Interviewer: The target is pyrroloquinoline quinone biosynthesis protein D from Sphingomonadales: MTDALRKLDDTYSETAIDDEIVLMSLRSGDFFSLQGTARSIWLLIDGSRTRANIVAALAAEYGVEPGAIAPDLDAFVAELQGVGVLAGG

The starting antibody Fv, numbered sequentially along its heavy (H:) and light (L:) chains, is: VH: QVQLQQSGPELVKPGASVKMSCKASGYSARFSPIGWVKQRTGQGLEWIGEIFPIKGNTYYNEKFKDKATLTADKSSNTAYMQLSSLTSEDSAVYFCARIGFGLYRPMDYWGQGTTVTVSS VL: DIELTQSPASLSASVGETVTITCRASGNIFGFLAWYQQKQGKSPQLLVYKASILADGVPSRFSGSGSGTQYSLKINSLQPEDFGSYYCQHYLSRQPPTFGGGTKLEIK

Here is the predicted structure of the unmutated complex.
Amino acid sequence: MTDALRKLDDTYSETAIDDEIVLMSLRSGDFFSLQGTARSIWLLIDGSRTRANIVAALAAEYGVEPGAIAPDLDAFVAELQGVGVLAGG
Amino acid sequence: QVQLQQSGPELVKPGASVKMSCKASGYSARFSPIGWVKQRTGQGLEWIGEIFPIKGNTYYNEKFKDKATLTADKSSNTAYMQLSSLTSEDSAVYFCARIGFGLYRPMDYWGQGTTVTVSS
Amino acid sequence: DIELTQSPASLSASVGETVTITCRASGNIFGFLAWYQQKQGKSPQLLVYKASILADGVPSRFSGSGSGTQYSLKINSLQPEDFGSYYCQHYLSRQPPTFGGGTKLEIK
């Protein structure tokens, strides 16, 4: 339970446009563009998936080893926590 | 540790096409988009477009939409740019760069550039 | 499309001086601005992203600031290796990520 990544839904708004998700921080007014793998990770964060679950899902989808994805996922999670849209950090 | 190695210089005739490569090496660069930038001698930088290597989707500056074609081979960690219908205006150095993964997408690692010379 | 106007176009300064380069956007870019350094004959290198975040390995004498349409790069206590050209770039989503015209920083 505490291992699952959790969005703080009252801290941002999001708009899906084509293959992009645009986030706006409700605290700062900053905009962020999520495309490609970043978009995929964002959509996989549904309140039930751990970091390891997301790594495994992407590795399977892309046909790569989990180790090829894990560092980039960890960096992205830290960014999301740092801007306050993910719990933790 | 991340390195982008671009293919060597090209001397080409007007009207021809050229295809250049950008091979990523080092730690875990495989999932970052690759952007392409043009710089004519003594001039500034122009963004051409970018490619997301895993699915191959591309985004182009409208100015270059009919000039440049971006492709990628994720198994070899190599991105390609083809320039078509070359004119003297296409003589330039062309850079590839990794676009940072995540919220803050800067061009954080650049290749050494490929010089294209279109001779009359 | 959003245009970036960089000033000055060229600048002469001595080692040890502090200089500031500005970048003005034709519309709000919400801090989606990067600064690059390009030494003659070399590829650009990232200095600053998201207006104010210093890239890894960049000396702390570099700093970026700004919001909305007005941004700046400050270089404190210039060193010999700081001479070259500097470019701003916006990367606001759904806009072509255009570059400013550049600033050539020369030793006085």
């Amino acid at each position: 339970m505490t291992d699952a990544l959790r969005k703080l839904d009252d801290t941002y708004s999001e708009t899906a446009i084509d293959d992009e998700i645009v986030l706006m921080s409700l605290r700062s007014g900053d905009f962020f563009s999520l495309q490609g793998t970043a978009r995929s990770i964002w959509l996989l964060i549904d309140g039930s998936r751990t970091r390891a679950n997301i790594v495994a899902a992407l590795a399977a989808e892309y046909g790569v080893e989990p180790g090829a994805i894990a560092p980039d996922l960890d960096a992205f999670v830290a960014e999301l926590q740092g801007v306050g849209v993910l719990a933790g950090g | 540790q991340v390195q982008l190695q671009q293919s060597g210089p090209e001397l080409v005739k007007p009207g021809a096409s050229v295809k250049m490569s950008c091979k990523a090496s080092g730690y875990s660069a495989r999932f970052s988009p690759i952007g392409w930038v043009k710089q004519r001698t003594g001039q500034g930088l122009e963004w051409i477009g970018e490619i997301f290597p895993i699915k191959g989707n591309t985004y182009y500056n409208e100015k270059f939409k009919d000039k440049a074609t971006l492709t990628a081979d994720k198994s070899s960690n190599t991105a390609y740019m083809q320039l078509s219908s070359l004119t003297s205006e296409d003589s330039a150095v062309y850079f590839c760069a990794r676009i940072g993964f995540g919220l803050y997408r800067p061009m954080d690692y650049w290749g050494q550039g490929t010089t294209v010379t279109v001779s009359s | 499309d959003i245009e970036l106007t960089q000033s000055p176009a060229s600048l002469s300064a001595s080692v040890g001086e502090t200089v500031t380069i500005t970048c003005r956007a034709s519309g709000n870019i919400f801090g989606f601005l990067a600064w690059y350094q390009q030494k003659q004959g070399k590829s650009p290198q990232l200095l600053v992203y998201k207006a104010s975040i210093l890239a890894d390995g960049v000396p702390s004498r570099f700093s970026g600031s700004g919001s909305g349409t007005q941004y700046s790069l400050k270089i404190n206590s210039l060193q010999p290796e700081d001479f070259g050209s500097y470019y701003c770039q916006h990367y606001l989503s759904r806009q072509p990520p255009t570059f400013g015209g550049g600033t050539k920083l020369e030793i006085k």

Designer: All structures and binding changes here are computed, and none is confirmed by measurement.

Interviewer: The first trial makes H:Ser28→Arg, H:Phe101→Val and L:Ser93→Arg. Stronger binder, weaker binder or no change?

Designer: A far weaker binder, as predicted. In CDR-H3, H:Phe101 lies against the target's helical Thr37, Ala38, Ile41, Asp72 and Phe76, while valine reaches only the first two. The arginines form salt bridges to target Asp72 and Glu20, which apparently cannot offset the lost packing.

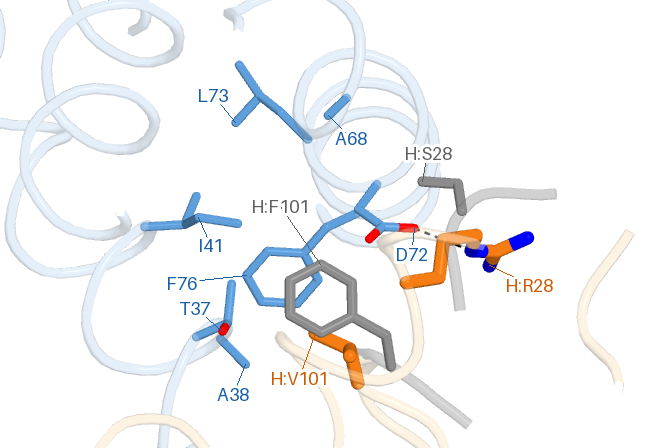
H:Phe101→Val and H:Ser28→Arg near Ile41, Asp72 and Phe76, with old side chains gray, new ones orange and target residues blue. Here and below, any dashes link polar atoms that lie close in one sampled model; the text follows the consensus of the predictions, so the two can differ.

Interviewer: Is H:Ile54→Val with L:Lys50→Arg and L:Arg94→Leu stronger or weaker than the starting design?

Designer: Weaker, in the prediction. The first two mutations preserve their contacts. In CDR-L3, however, leucine trades salt bridges with target Asp18 and Glu20 for contact with Val22, so this acidic patch may prefer a positive charge.

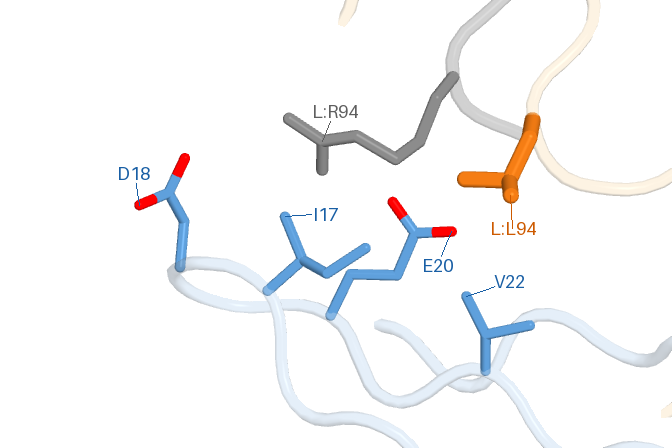
L:Arg94→Leu beside target Asp18, Glu20 and Val22.

Interviewer: Do H:Arg30→Met and H:Leu103→Tyr tend to improve or spoil binding?

Designer: They are predicted to spoil it badly, leaving no reliable pose. H:Leu103 normally nestles among target Phe32, Phe76, Glu79, Leu80 and Val83. Tyrosine may be too bulky there, though the mutations cannot be separated.

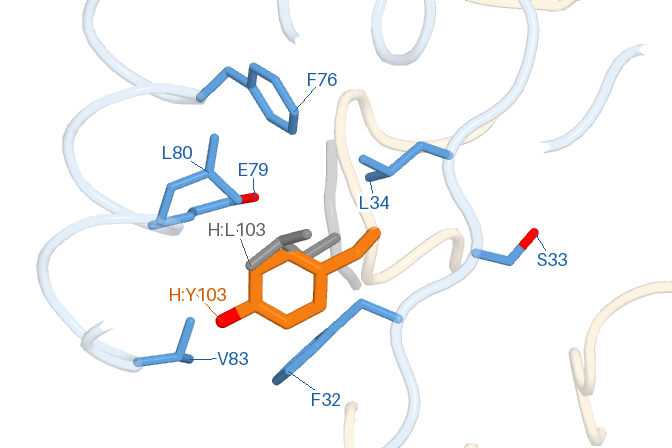
H:Leu103→Tyr among target Phe32, Phe76, Leu80 and Val83.

Interviewer: Which bin takes H:Arg105→Pro, L:Phe32→Tyr and L:Gln95→Ser: stronger, weaker or unchanged?

Designer: Much weaker, by prediction. L:Tyr32 adds hydrogen bonds to the target's strand backbone at Phe31 through Ser33, and neither residue at L:95 holds a contact. Proline loses the hydrogen bond to target Gln35 and may distort CDR-H3, since neighboring H:Tyr104 also leaves target Glu79.

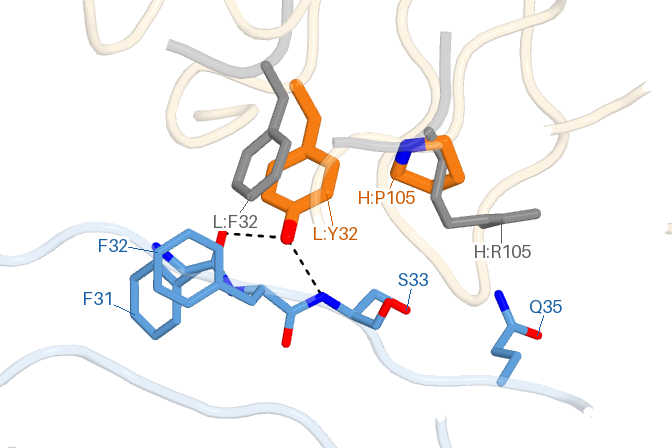
L:Phe32→Tyr and H:Arg105→Pro near target Phe31, Ser33 and Gln35.

Interviewer: Is H:Arg30→Ile with H:Arg105→Trp stronger or weaker?

Designer: Predicted stronger, making this the best design so far. In CDR-H1, isoleucine settles against target Val64, which arginine only grazes, plausibly a better nonpolar match. Tryptophan replaces the hydrogen bond to target Gln35 with one to the Ser33 backbone. Either could be responsible.

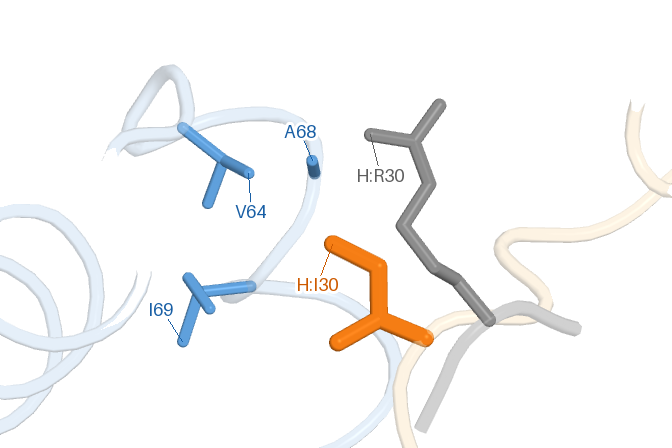
H:Arg30→Ile beside target Val64, Ala68 and Ile69.

Interviewer: From that design, do H:Phe31→Tyr and L:Ser93→Thr improve or spoil binding?

Designer: They spoil predicted binding severely. Tyrosine retains the packing against target Thr37, Tyr62, Ile69 and Asp72 and adds hydrogen bonds, while threonine keeps the bond to target Glu20 and adds Ser33. These contacts don't explain the drop, although burying a hydroxyl can be costly.

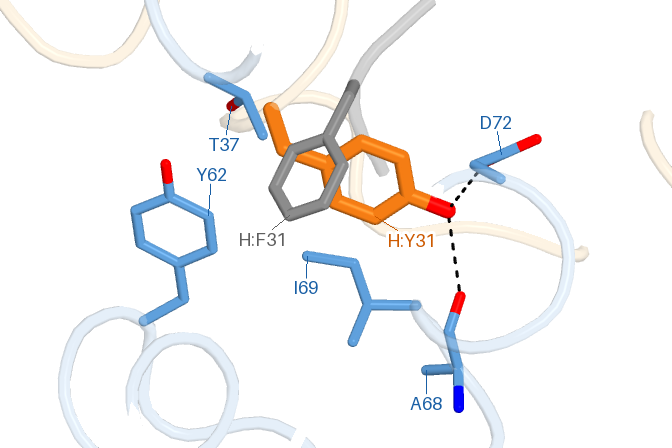
H:Phe31→Tyr among target Thr37, Tyr62, Ile69 and Asp72.

Interviewer: How would you sort H:Lys55→Ile, H:Trp105→Arg and L:Phe30→Tyr?

Designer: As a weaker binder, computationally. Position H:55, in CDR-H2, shifts from target Tyr62 to Gly36, and L:30 stays on target Phe31. The restored arginine gives up the Ser33 backbone bond for Gln35. That fits a preference for tryptophan without proving it.

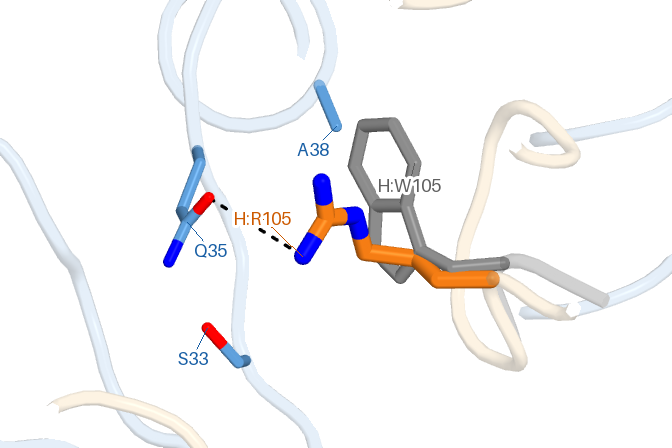
H:Trp105→Arg near target Ser33 and Gln35.

Interviewer: Is H:Ser28→Phe with H:Leu103→Pro and H:Tyr104→Gly stronger or weaker than the best design so far?

Designer: Far weaker in the model, with no dependable pose. H:Ser28 only skims the target, but the other mutations remove the leucine from its hydrophobic pocket and the ring lying on target Phe32 and Glu79. That probably unseats CDR-H3.

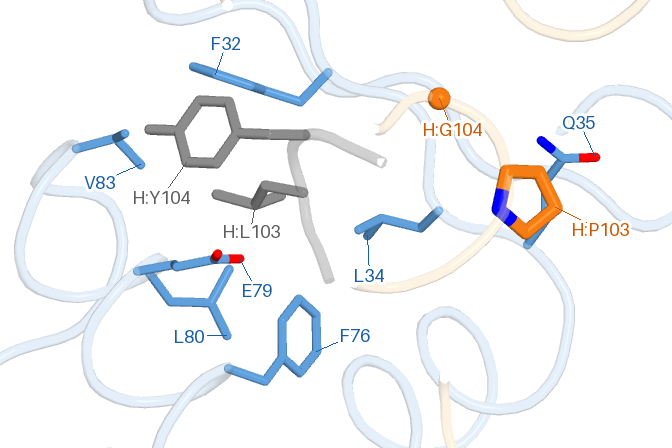
H:Leu103→Pro and H:Tyr104→Gly laid onto the earlier design's pose, near target Phe32, Phe76 and Glu79.

Interviewer: Do H:Gly102→Thr, L:Lys50→Asn and L:Ser93→His help or harm binding?

Designer: They seem to do neither in the prediction, so they aren't kept. Position H:102 remains marginal, and asparagine loses the lysine's contacts with target Phe31 and Phe32. Histidine rests on target Glu20 and hydrogen-bonds to Gln35 instead, while H:Lys55 pairs with target Glu61. Gains and losses may cancel.

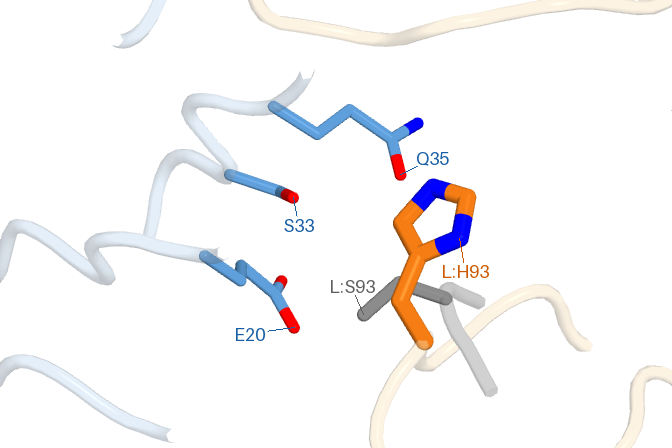
L:Ser93→His near target Glu20, Ser33 and Gln35.

Interviewer: Where do H:Phe52→Leu, L:Phe32→Tyr and L:Ser93→Tyr belong: stronger, weaker or unchanged?

Designer: Predicted stronger, and all three carry forward. L:Tyr32 leaves target Phe31 but gains a hydrogen bond to the Ser33 backbone. L:Tyr93 spreads over target Asp19, Glu20 and Gln35, moving its hydrogen bond from Glu20 to Asp19. Neither residue at H:52 has a lasting contact. The broader coverage may help, but no mutation is isolated.

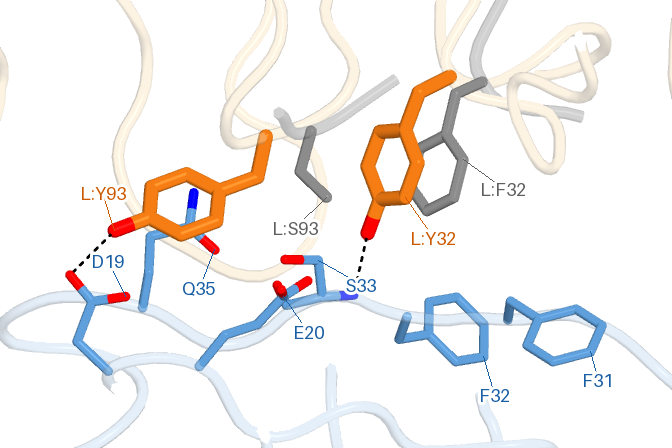
L:Ser93→Tyr and L:Phe32→Tyr near target Asp19, Glu20, Ser33 and Gln35.

Interviewer: Against this new best, is H:Ser28→Gly with H:Phe101→Trp and L:Tyr93→Ser stronger or weaker?

Designer: Weaker, as computed. Tryptophan touches the same target residues as phenylalanine, and H:28 stays peripheral. Serine hydrogen-bonds to target Glu20 and Ser33 but loses Asp19, which may contribute.

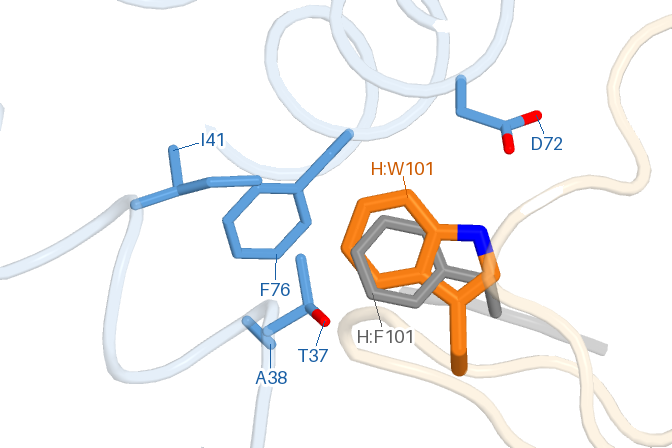
H:Phe101→Trp among target Thr37, Ala38, Ile41, Asp72 and Phe76.

Interviewer: Do H:Ile30→Lys, H:Trp105→Pro and L:Tyr32→Phe improve or spoil binding?

Designer: The prediction has them spoiling it greatly. Position H:30 loses its backbone hydrogen bond to target Asp72, proline leaves target Gln35, and phenylalanine lacks the hydroxyl to bond with target Ser33. Both trials with proline at H:105 fare very poorly, which makes it a suspect.

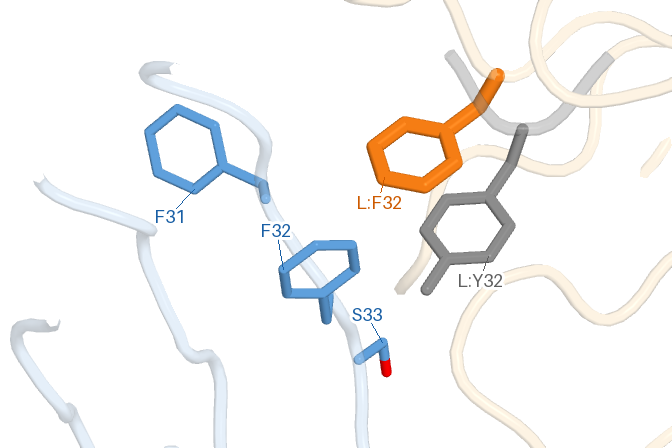
L:Tyr32→Phe beside target Phe31, Phe32 and Ser33.

Interviewer: Which bin takes just H:Phe101→Trp and L:Tyr93→Ser?

Designer: Weaker again, by prediction, so the earlier decline doesn't require glycine at H:28. The larger ring finds no new partners, serine trades target Asp19 for hydrogen bonds to Glu20 and Ser33, and H:Trp105 slips off target Gln35.

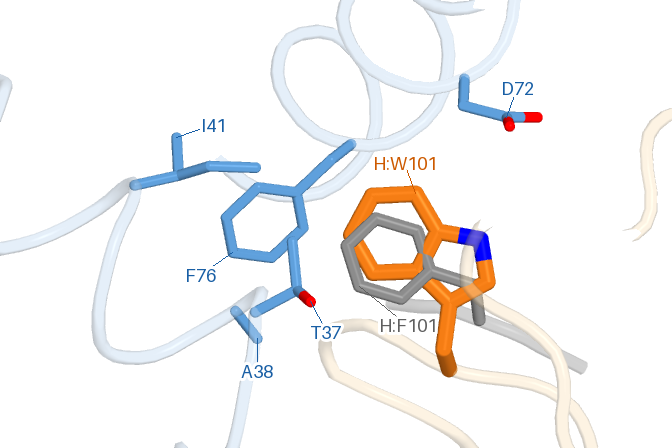
H:Phe101→Trp near target Ile41, Asp72 and Phe76.

Interviewer: And is H:Ser28→Gly with H:Phe101→Trp stronger or weaker?

Designer: Predicted weaker, even with L:Tyr93 retained. Glycine loses only glancing contacts with target Ala68 and Pro71, and tryptophan keeps the same neighbors, so the contacts explain little. Tryptophan is common to all three of these weaker variants and may fit less well in this setting.

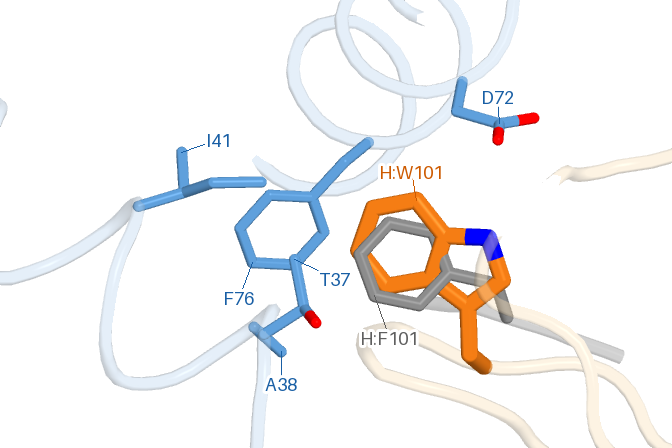
H:Phe101→Trp against target Thr37, Ala38 and Phe76.

Interviewer: Do H:Phe101→Trp, L:Tyr32→Asn and L:Tyr93→Ser improve or spoil binding?

Designer: They improve predicted binding and are kept. The same combination without L:Tyr32→Asn is predicted weaker, so asparagine makes the difference here. Yet it holds no contact, giving up tyrosine's interactions with target Phe32 and Ser33. Tryptophan keeps phenylalanine's partners, serine bonds to target Glu20 rather than Asp19, and H:Phe31 gains a backbone hydrogen bond to target Asp72. Perhaps the smaller CDR-L1 residue lets the interface settle, but the contacts don't establish that.

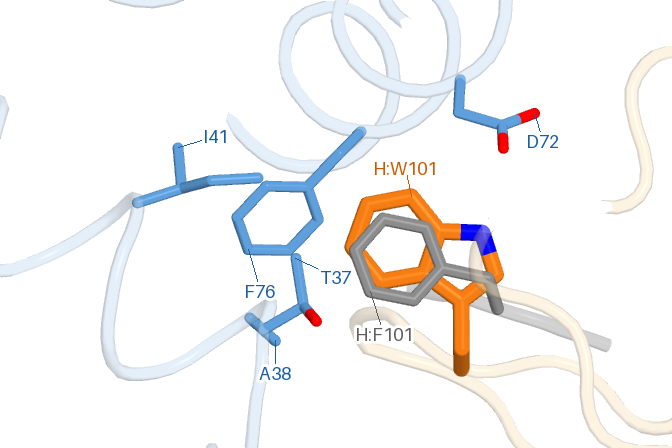
H:Phe101→Trp among target Thr37, Ile41, Asp72 and Phe76.

Interviewer: Which design is best overall?

Designer: That last one, with a confidently modelled interface and far stronger predicted binding than the start. It carries H:Arg30→Ile, H:Phe52→Leu, H:Phe101→Trp, H:Arg105→Trp and L:Phe32→Asn, and reads: VH: QVQLQQSGPELVKPGASVKMSCKASGYSAIFSPIGWVKQRTGQGLEWIGEILPIKGNTYYNEKFKDKATLTADKSSNTAYMQLSSLTSEDSAVYFCARIGWGLYWPMDYWGQGTTVTVSS VL: DIELTQSPASLSASVGETVTITCRASGNIFGNLAWYQQKQGKSPQLLVYKASILADGVPSRFSGSGSGTQYSLKINSLQPEDFGSYYCQHYLSRQPPTFGGGTKLEIK

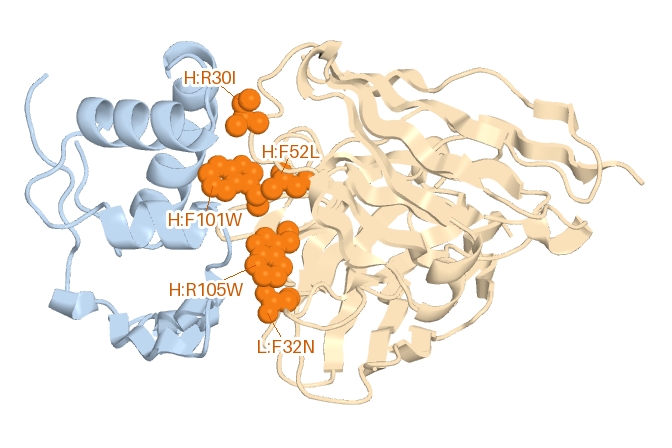
The final complex, with the target pale blue, the binder pale orange and side chains that differ from the start as orange spheres.

Interviewer: What does this target want from a binder?

Designer: The predictions favor nonpolar packing on its helices: an aromatic ring at H:101 against target Ile41 and Phe76, leucine at H:103 near target Leu80 and Val83, and H:Ile30 and H:Phe31 around target Ala68 and Ile69. Near the target's Phe32 to Gln35, they favor H:Tyr104 and H:Trp105. Its acidic Asp19 and Glu20 suit L:Arg94 and a hydrogen-bond donor at L:93. Tryptophan at H:101 comes out ahead only alongside L:Asn32 and L:Ser93.

They disfavor valine at H:101, tyrosine at H:31, tyrosine or proline at H:103, proline at H:105 and leucine at L:94, although each appears only with other mutations. Extra hydrogen bonds or salt bridges alone do not guarantee better predicted binding.